# Changing a nanobody against a ComN-like regulator

The target is a ComN-like post-transcriptional regulator from Paenibacillaceae.

Target sequence, possibly a single domain: MNILPIHERLAELWTIRIRRQLTGDEQADFEHCLAVNAMHIRQLANLHNLSLIASMVQDVEWQHEICQRLEKLSGQPPGSPQT

Starting nanobody, numbered sequentially rather than by an antibody scheme: QVQLQESGGGLVQAGGSLRLSCAASGRISSGDLFGWFRQAPGKEREFVAAVQWSDGSTYNADSVKGRFTISRDNAKNTVSLQMNSLKPEDTAVYYCAAIRRGFYSSSRNIYWGQGTQVTVSS

All structures and binding outcomes here are computed predictions, not laboratory measurements.

## Round 1: Ile99Phe

Scoring Ile99Phe suggests essentially unchanged binding to the target. The change puts an aromatic ring in the nanobody's CDR3 loop, but neither design can be placed reliably on the target, so there are no contacts to compare. The starting design remains the parent, the best design so far.

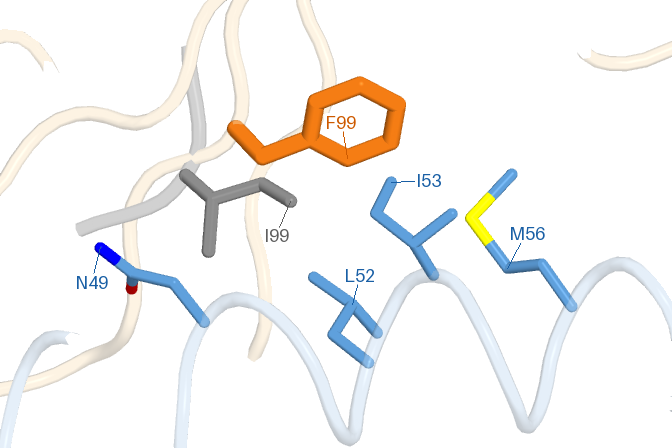
Ile99Phe with target Asn49, Leu52, Ile53 and Met56; in the close-ups, the old side chain is gray, the new one orange and the target's residues blue. Here and below, any dashes link polar atoms that lie close in one sampled model; the text counts only contacts that most of the models share.

## Round 2: Asp55Asn/Tyr59Ile

If we introduce Asp55Asn/Tyr59Ile, we expect looser binding. CDR2 loses a negative charge and an aromatic ring, but with the binding mode still uncertain, the cause cannot be traced. Both changes are dropped.

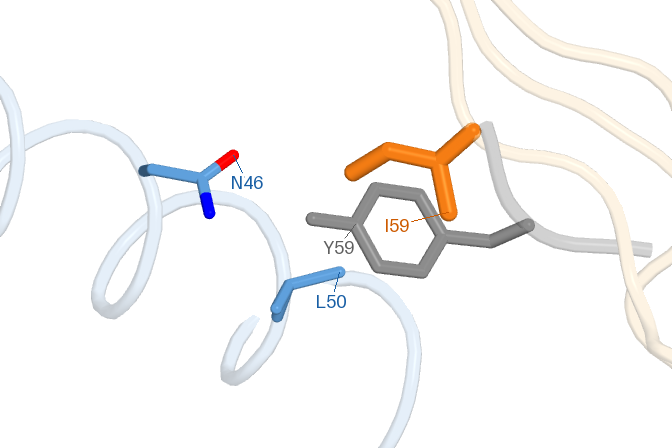
Tyr59Ile with target Asn46 and Leu50.

## Round 3: Gly31Asn/Arg101Tyr

Versus the parent, the Gly31Asn/Arg101Tyr variant is predicted to be much the stronger binder. A credible complex now emerges on a helical face of the target. Asn31, in CDR1, rests against target Arg42 and Ala45, while Tyr101, in CDR3, lies against target His48. Both make backbone hydrogen bonds with target Asn49.

A tyrosine ring may suit the histidine better than a flexible, charged arginine does, although this round cannot divide the credit. The double variant becomes the parent.

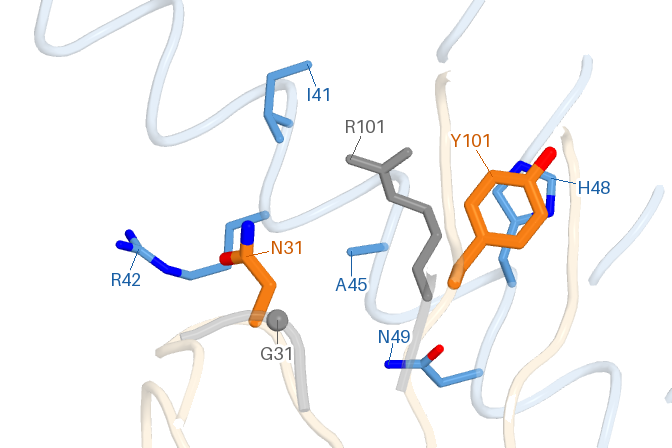
Gly31Asn/Arg101Tyr with target Ile41, Arg42, Ala45, His48 and Asn49.

## Round 4: Leu33Ile

Scoring Leu33Ile suggests far poorer binding. Leu33, in CDR1, sits against target Asn49 and Ile53, whereas the variant has no dependable binding mode. The two side chains are isomers, so shape is the likely issue: isoleucine branches closer to the backbone. Leucine stays.

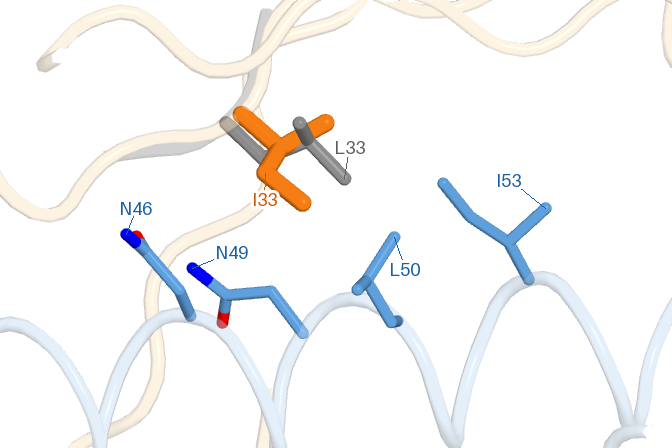
Leu33Ile with target Asn46, Asn49, Leu50 and Ile53.

## Round 5: Ser54Arg/Phe103Gly

With Ser54Arg/Phe103Gly introduced, we expect much looser binding. In the parent, Ser54 of CDR2 meets target Arg42, and Phe103 of CDR3 covers target Ile41, Leu44 and Ala45. The variant cannot be positioned with confidence. Bringing two positive charges together could be costly, as could uncovering a hydrophobic patch, and the two effects cannot be separated. Neither change is kept.

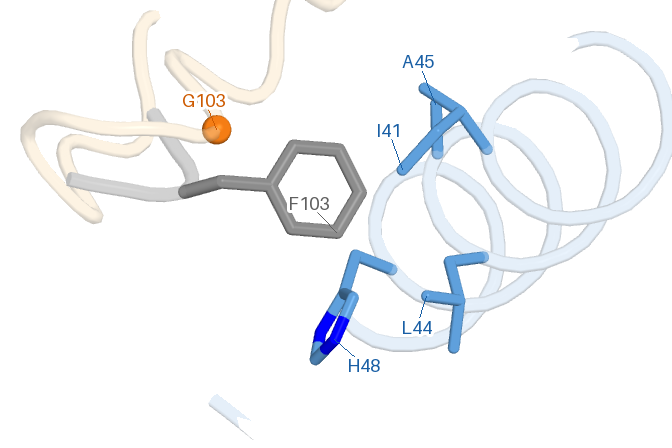
Phe103Gly with target Ile41, Leu44, Ala45 and His48.

## Round 6: Asp32Leu

Against the parent, the Asp32Leu variant is predicted to be the weaker binder. Either side chain at this CDR1 position only grazes target Asn49. Elsewhere, the nanobody's Arg108 loses its hydrogen bond to target Ser51. The effect may be indirect, perhaps through loop shape, and aspartate is retained.

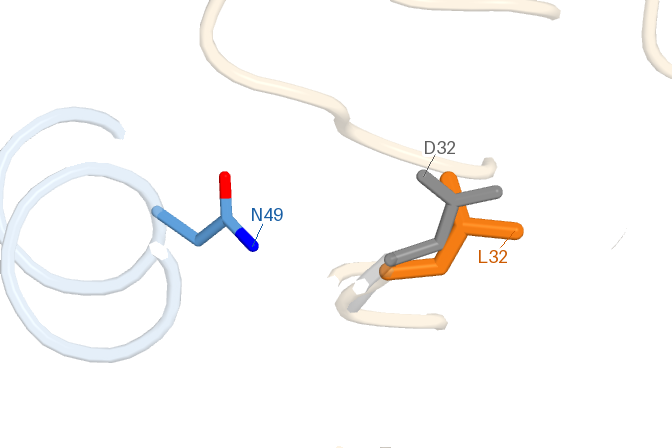
Asp32Leu with target Asn49.

## Round 7: Ile99Phe

Scoring Ile99Phe on the present parent suggests better binding. Phenylalanine preserves isoleucine's backbone hydrogen bond to target Asn49 and its contacts with Asn49, Leu52 and Ile53, and it also reaches Met56. The larger ring plausibly covers this hydrophobic surface more fully.

The surrounding interface adjusts. Nanobody Leu33 gains target Leu50, framework Phe47 trades target Val57 for Trp62, and Tyr59 forms a hydrogen bond to target Asn46, while Arg108 loses its bond to target Ser51.

The same change looked neutral in round 1, which suggests that extra packing counts only once a binding mode is established. Phe99 is carried forward.

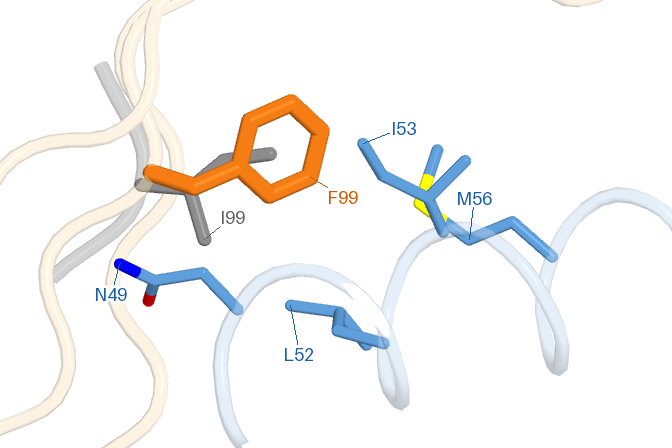
Ile99Phe with target Asn49, Leu52, Ile53 and Met56.

## Round 8: Arg108Thr

If we introduce Arg108Thr, we expect binding to hold steady. This CDR3 position keeps its contact with target Leu52 and adds Asn49, while the nanobody's Tyr101 picks up target Ala45. The extra contacts bring no clear benefit, and arginine's length and charge appear dispensable. The parent stands.

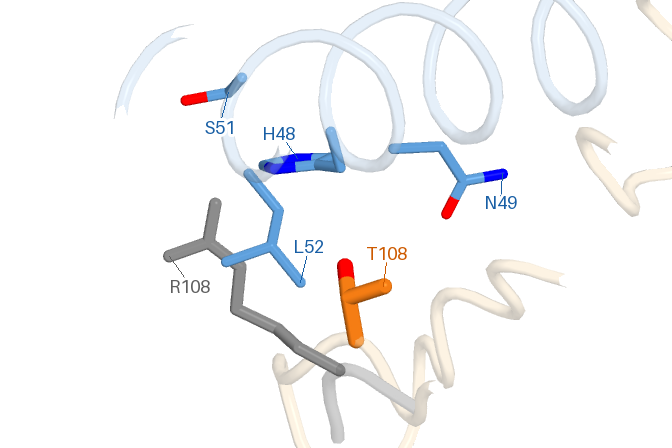
Arg108Thr with target His48, Asn49, Ser51 and Leu52.

## Round 9: Tyr101Asn

Versus the parent, Tyr101Asn is predicted to bind far more weakly. Tyrosine lies against target His48 and makes a backbone hydrogen bond with Asn49, but asparagine merely brushes both. A new contact between nanobody Tyr59 and target Trp62 does not compensate. The ring probably helps seat CDR3 on the helix, and Tyr101 stays.

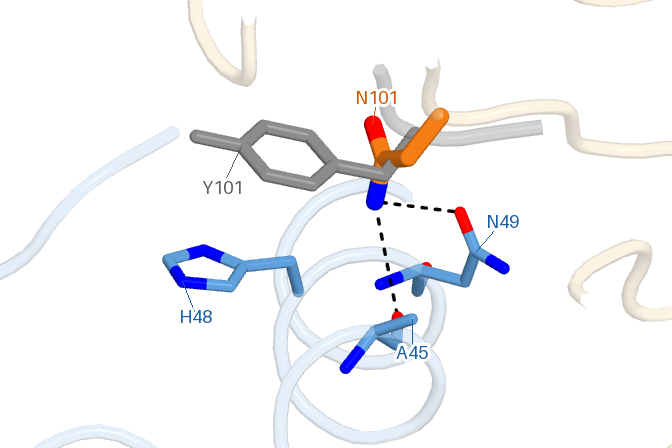
Tyr101Asn with target Ala45, His48 and Asn49.

## Round 10: Leu33Ile

Scoring Leu33Ile on the Phe99 parent suggests far poorer binding. This time the complex stays defined: isoleucine meets target Asn49 and Leu50, as leucine does, and adds Asn46. The contacts do not explain the loss, though branching near the backbone may strain the local fit. Leucine is again retained.

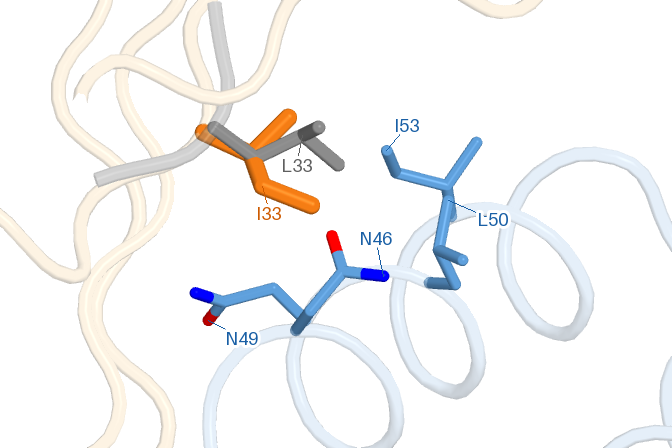
Leu33Ile with target Asn46, Asn49, Leu50 and Ile53.

## Round 11: Asn31Gly/Arg100Lys

Introducing Asn31Gly/Arg100Lys leaves predicted binding about level. Gly31 gives up target Ala45 but keeps the hydrogen bond to Asn49, which needs only its backbone. Lys100 in CDR3, like arginine, hardly engages target Asn49.

Nanobody Ser30, Leu33 and Phe47 gain target Arg42, Ile53 and Val57, respectively. Meanwhile, framework Phe37 loses target Ile53, and Tyr59 loses its bond to target Asn46. The parent stands, but the tolerance of Gly31 hints that Tyr101 mattered more in round 3.

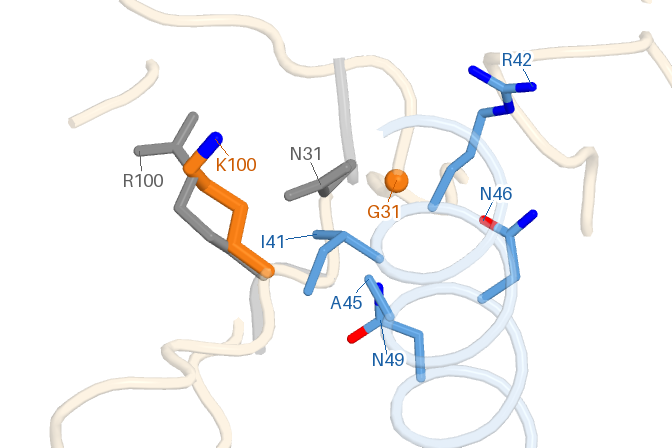
Asn31Gly/Arg100Lys with target Ile41, Arg42, Ala45, Asn46 and Asn49.

## Round 12: Tyr59His

Compared with the parent, the Tyr59His variant is predicted to be about as good a binder. Tyrosine hydrogen-bonds to target Asn46 and leans on Leu50, whereas histidine makes no lasting contact. Those interactions evidently contribute little in the model. With nothing gained, the change is set aside.

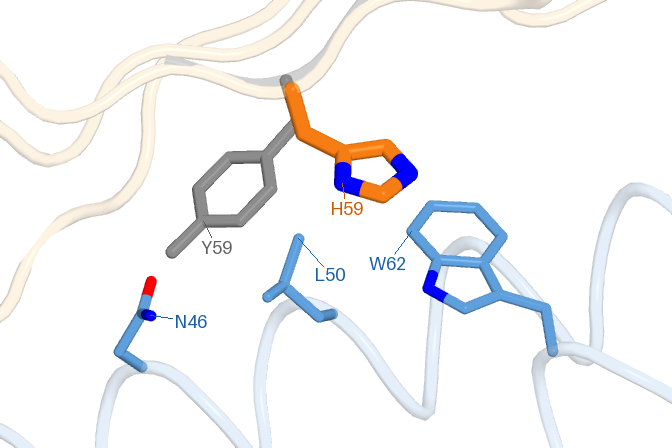
Tyr59His with target Asn46, Leu50 and Trp62.

## Round 13: Asn31Gln

Scoring Asn31Gln suggests little change in binding. The longer amide retains target Ala45 and the backbone hydrogen bond to Asn49, and extends to Arg42. As with glycine, the backbone seems to matter more here than side-chain reach. Asn31 remains.

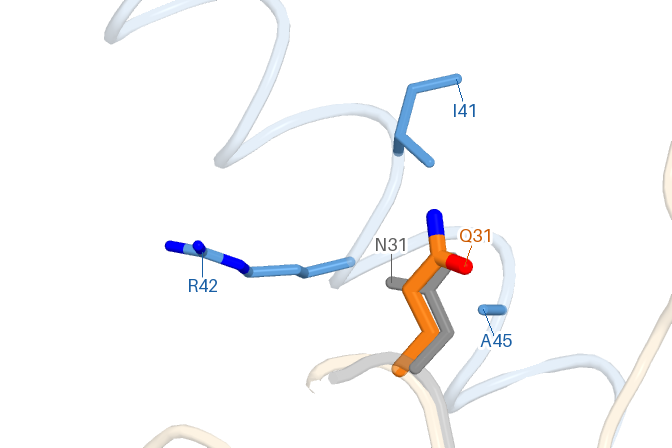
Asn31Gln with target Ile41, Arg42 and Ala45.

## Round 14: Asn31Phe/Tyr101Arg

If we introduce Asn31Phe/Tyr101Arg, we expect much looser binding. The parent uses these positions to engage target Ala45, His48 and Asn49, but the variant finds no convincing placement. Losing the tyrosine could be enough, given round 9, though a bulky Phe31 may also interfere. Both changes are discarded.

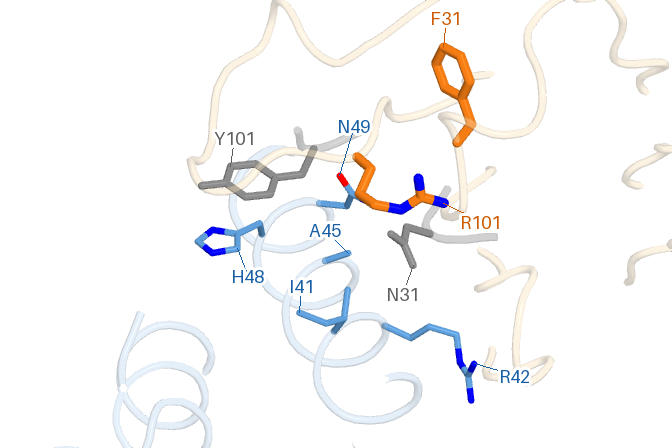
Asn31Phe/Tyr101Arg, laid onto the parent's pose, with target Ile41, Arg42, Ala45, His48 and Asn49.

## Round 15: Asp32Gln

Versus the parent, the Asp32Gln variant is predicted to be the weaker binder. Glutamine, like aspartate, only skims target Asn49, so the contacts offer no explanation. Since polar and hydrophobic replacements both fare worse, aspartate's charge or short side chain may help organize CDR1. Asp32 is kept.

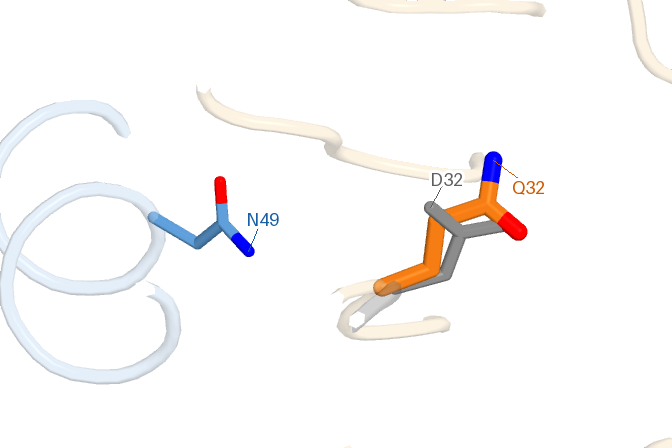
Asp32Gln with target Asn49.

## Round 16: Tyr101Leu

Scoring Tyr101Leu suggests far poorer binding. Tyrosine's hold on target His48 and Asn49 gives way to an uncertain binding mode. Hydrophobicity alone seems insufficient, so the flat ring, its hydroxyl or both are probably needed. The parent stands.

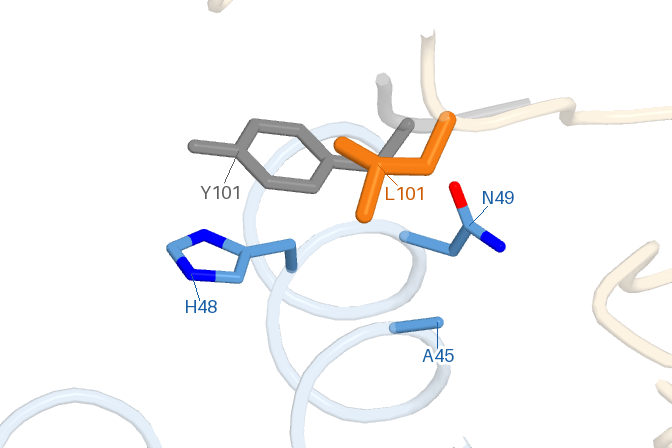
Tyr101Leu with target Ala45, His48 and Asn49.

## Round 17: Tyr59Glu

With Tyr59Glu introduced, we expect steady binding. Glutamate keeps the contact with target Leu50 but gives up the hydrogen bond to Asn46. This CDR2 position appears to accept even a negative charge, but without advantage, so tyrosine remains.

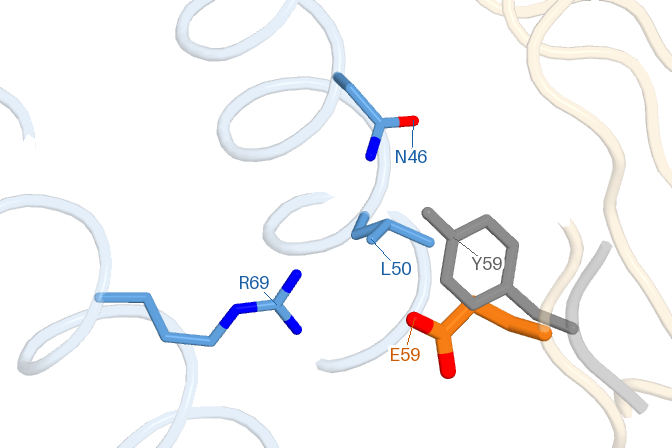
Tyr59Glu with target Asn46, Leu50 and Arg69.

## Round 18: Tyr101Ser/Ile110Tyr

Against the parent, Tyr101Ser/Ile110Tyr is predicted to bind far more weakly. Ser101 preserves the backbone hydrogen bond to target Asn49 but loses His48. Tyr110, in CDR3, meets target Leu52 and Met56 just as isoleucine does, while nanobody Phe37 shifts from target Met56 to Val57. Earlier rounds make the missing ring at 101 the likelier cause, although Tyr110 is untested alone. Neither change is adopted.

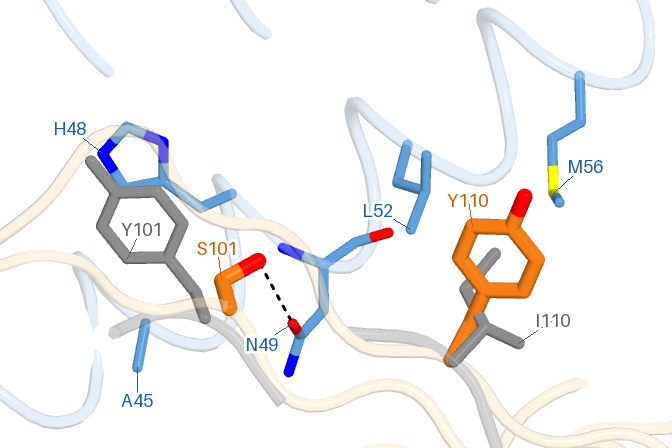
Tyr101Ser/Ile110Tyr with target Ala45, His48, Asn49, Leu52 and Met56.

## Round 19: Ser54Gly

Scoring Ser54Gly suggests better binding. In this parent, Ser54 makes only glancing contact with target Arg42, and the same is true of glycine. The nanobody's Gln52 now reaches that arginine, while Asn31 loses its backbone hydrogen bond to target Asn49. Glycine's small size and backbone freedom may let CDR2 settle more comfortably, though the contacts do not establish this. The change is kept.

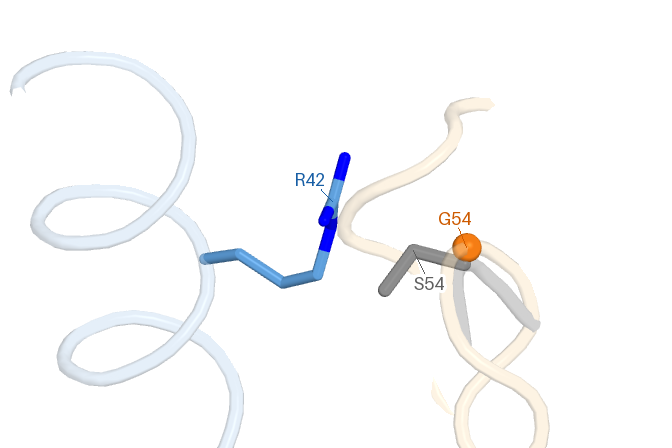
Ser54Gly with target Arg42.

## The final design

The best design overall is Gly31Asn/Ser54Gly/Ile99Phe/Arg101Tyr. It is predicted to bind far better than the starting nanobody, with moderate confidence in the modelled interface.

Final sequence: QVQLQESGGGLVQAGGSLRLSCAASGRISSNDLFGWFRQAPGKEREFVAAVQWGDGSTYNADSVKGRFTISRDNAKNTVSLQMNSLKPEDTAVYYCAAFRYGFYSSSRNIYWGQGTQVTVSS

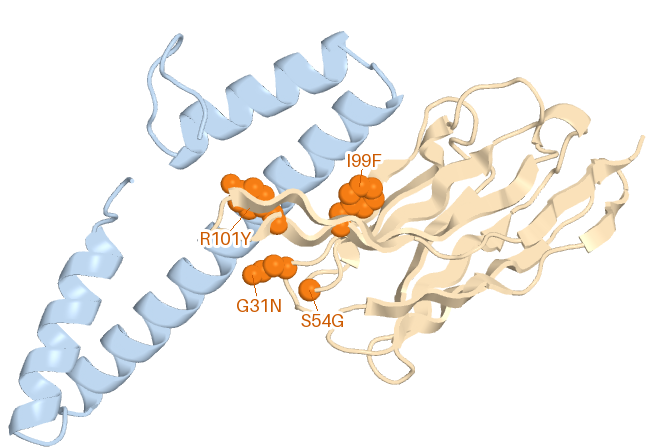
The whole final complex, with the target pale blue, the nanobody pale orange and the side chains that differ from the start as orange spheres.

## What this target wants from a binder

The predictions favor aromatic CDR3 side chains spread along the target's helical face. Tyr101 lies against target His48, and Phe99 covers target Leu52, Ile53 and Met56, with both making backbone hydrogen bonds to target Asn49. Phe103 covers target Ile41, Leu44 and Ala45, though its contribution was never isolated. Nanobody Phe37, Phe47, Ile110 and Trp112 extend the hydrophobic contact around target Ile53, Met56 and Trp62.

In CDR1, the predictions favor leucine at 33, against target Asn49 and Leu50, and aspartate at 32 despite its minimal contact. In CDR2, they favor glycine at 54, beside target Arg42. Nanobody positions 31, 59, 100 and 108 tolerate some substitution, and contacts gained or lost there are a poor guide to the outcome.

The changes to avoid are isoleucine at 33, leucine or glutamine at 32, and non-aromatic replacements for Tyr101. Ser54Arg and Phe103Gly are disfavored at least in combination.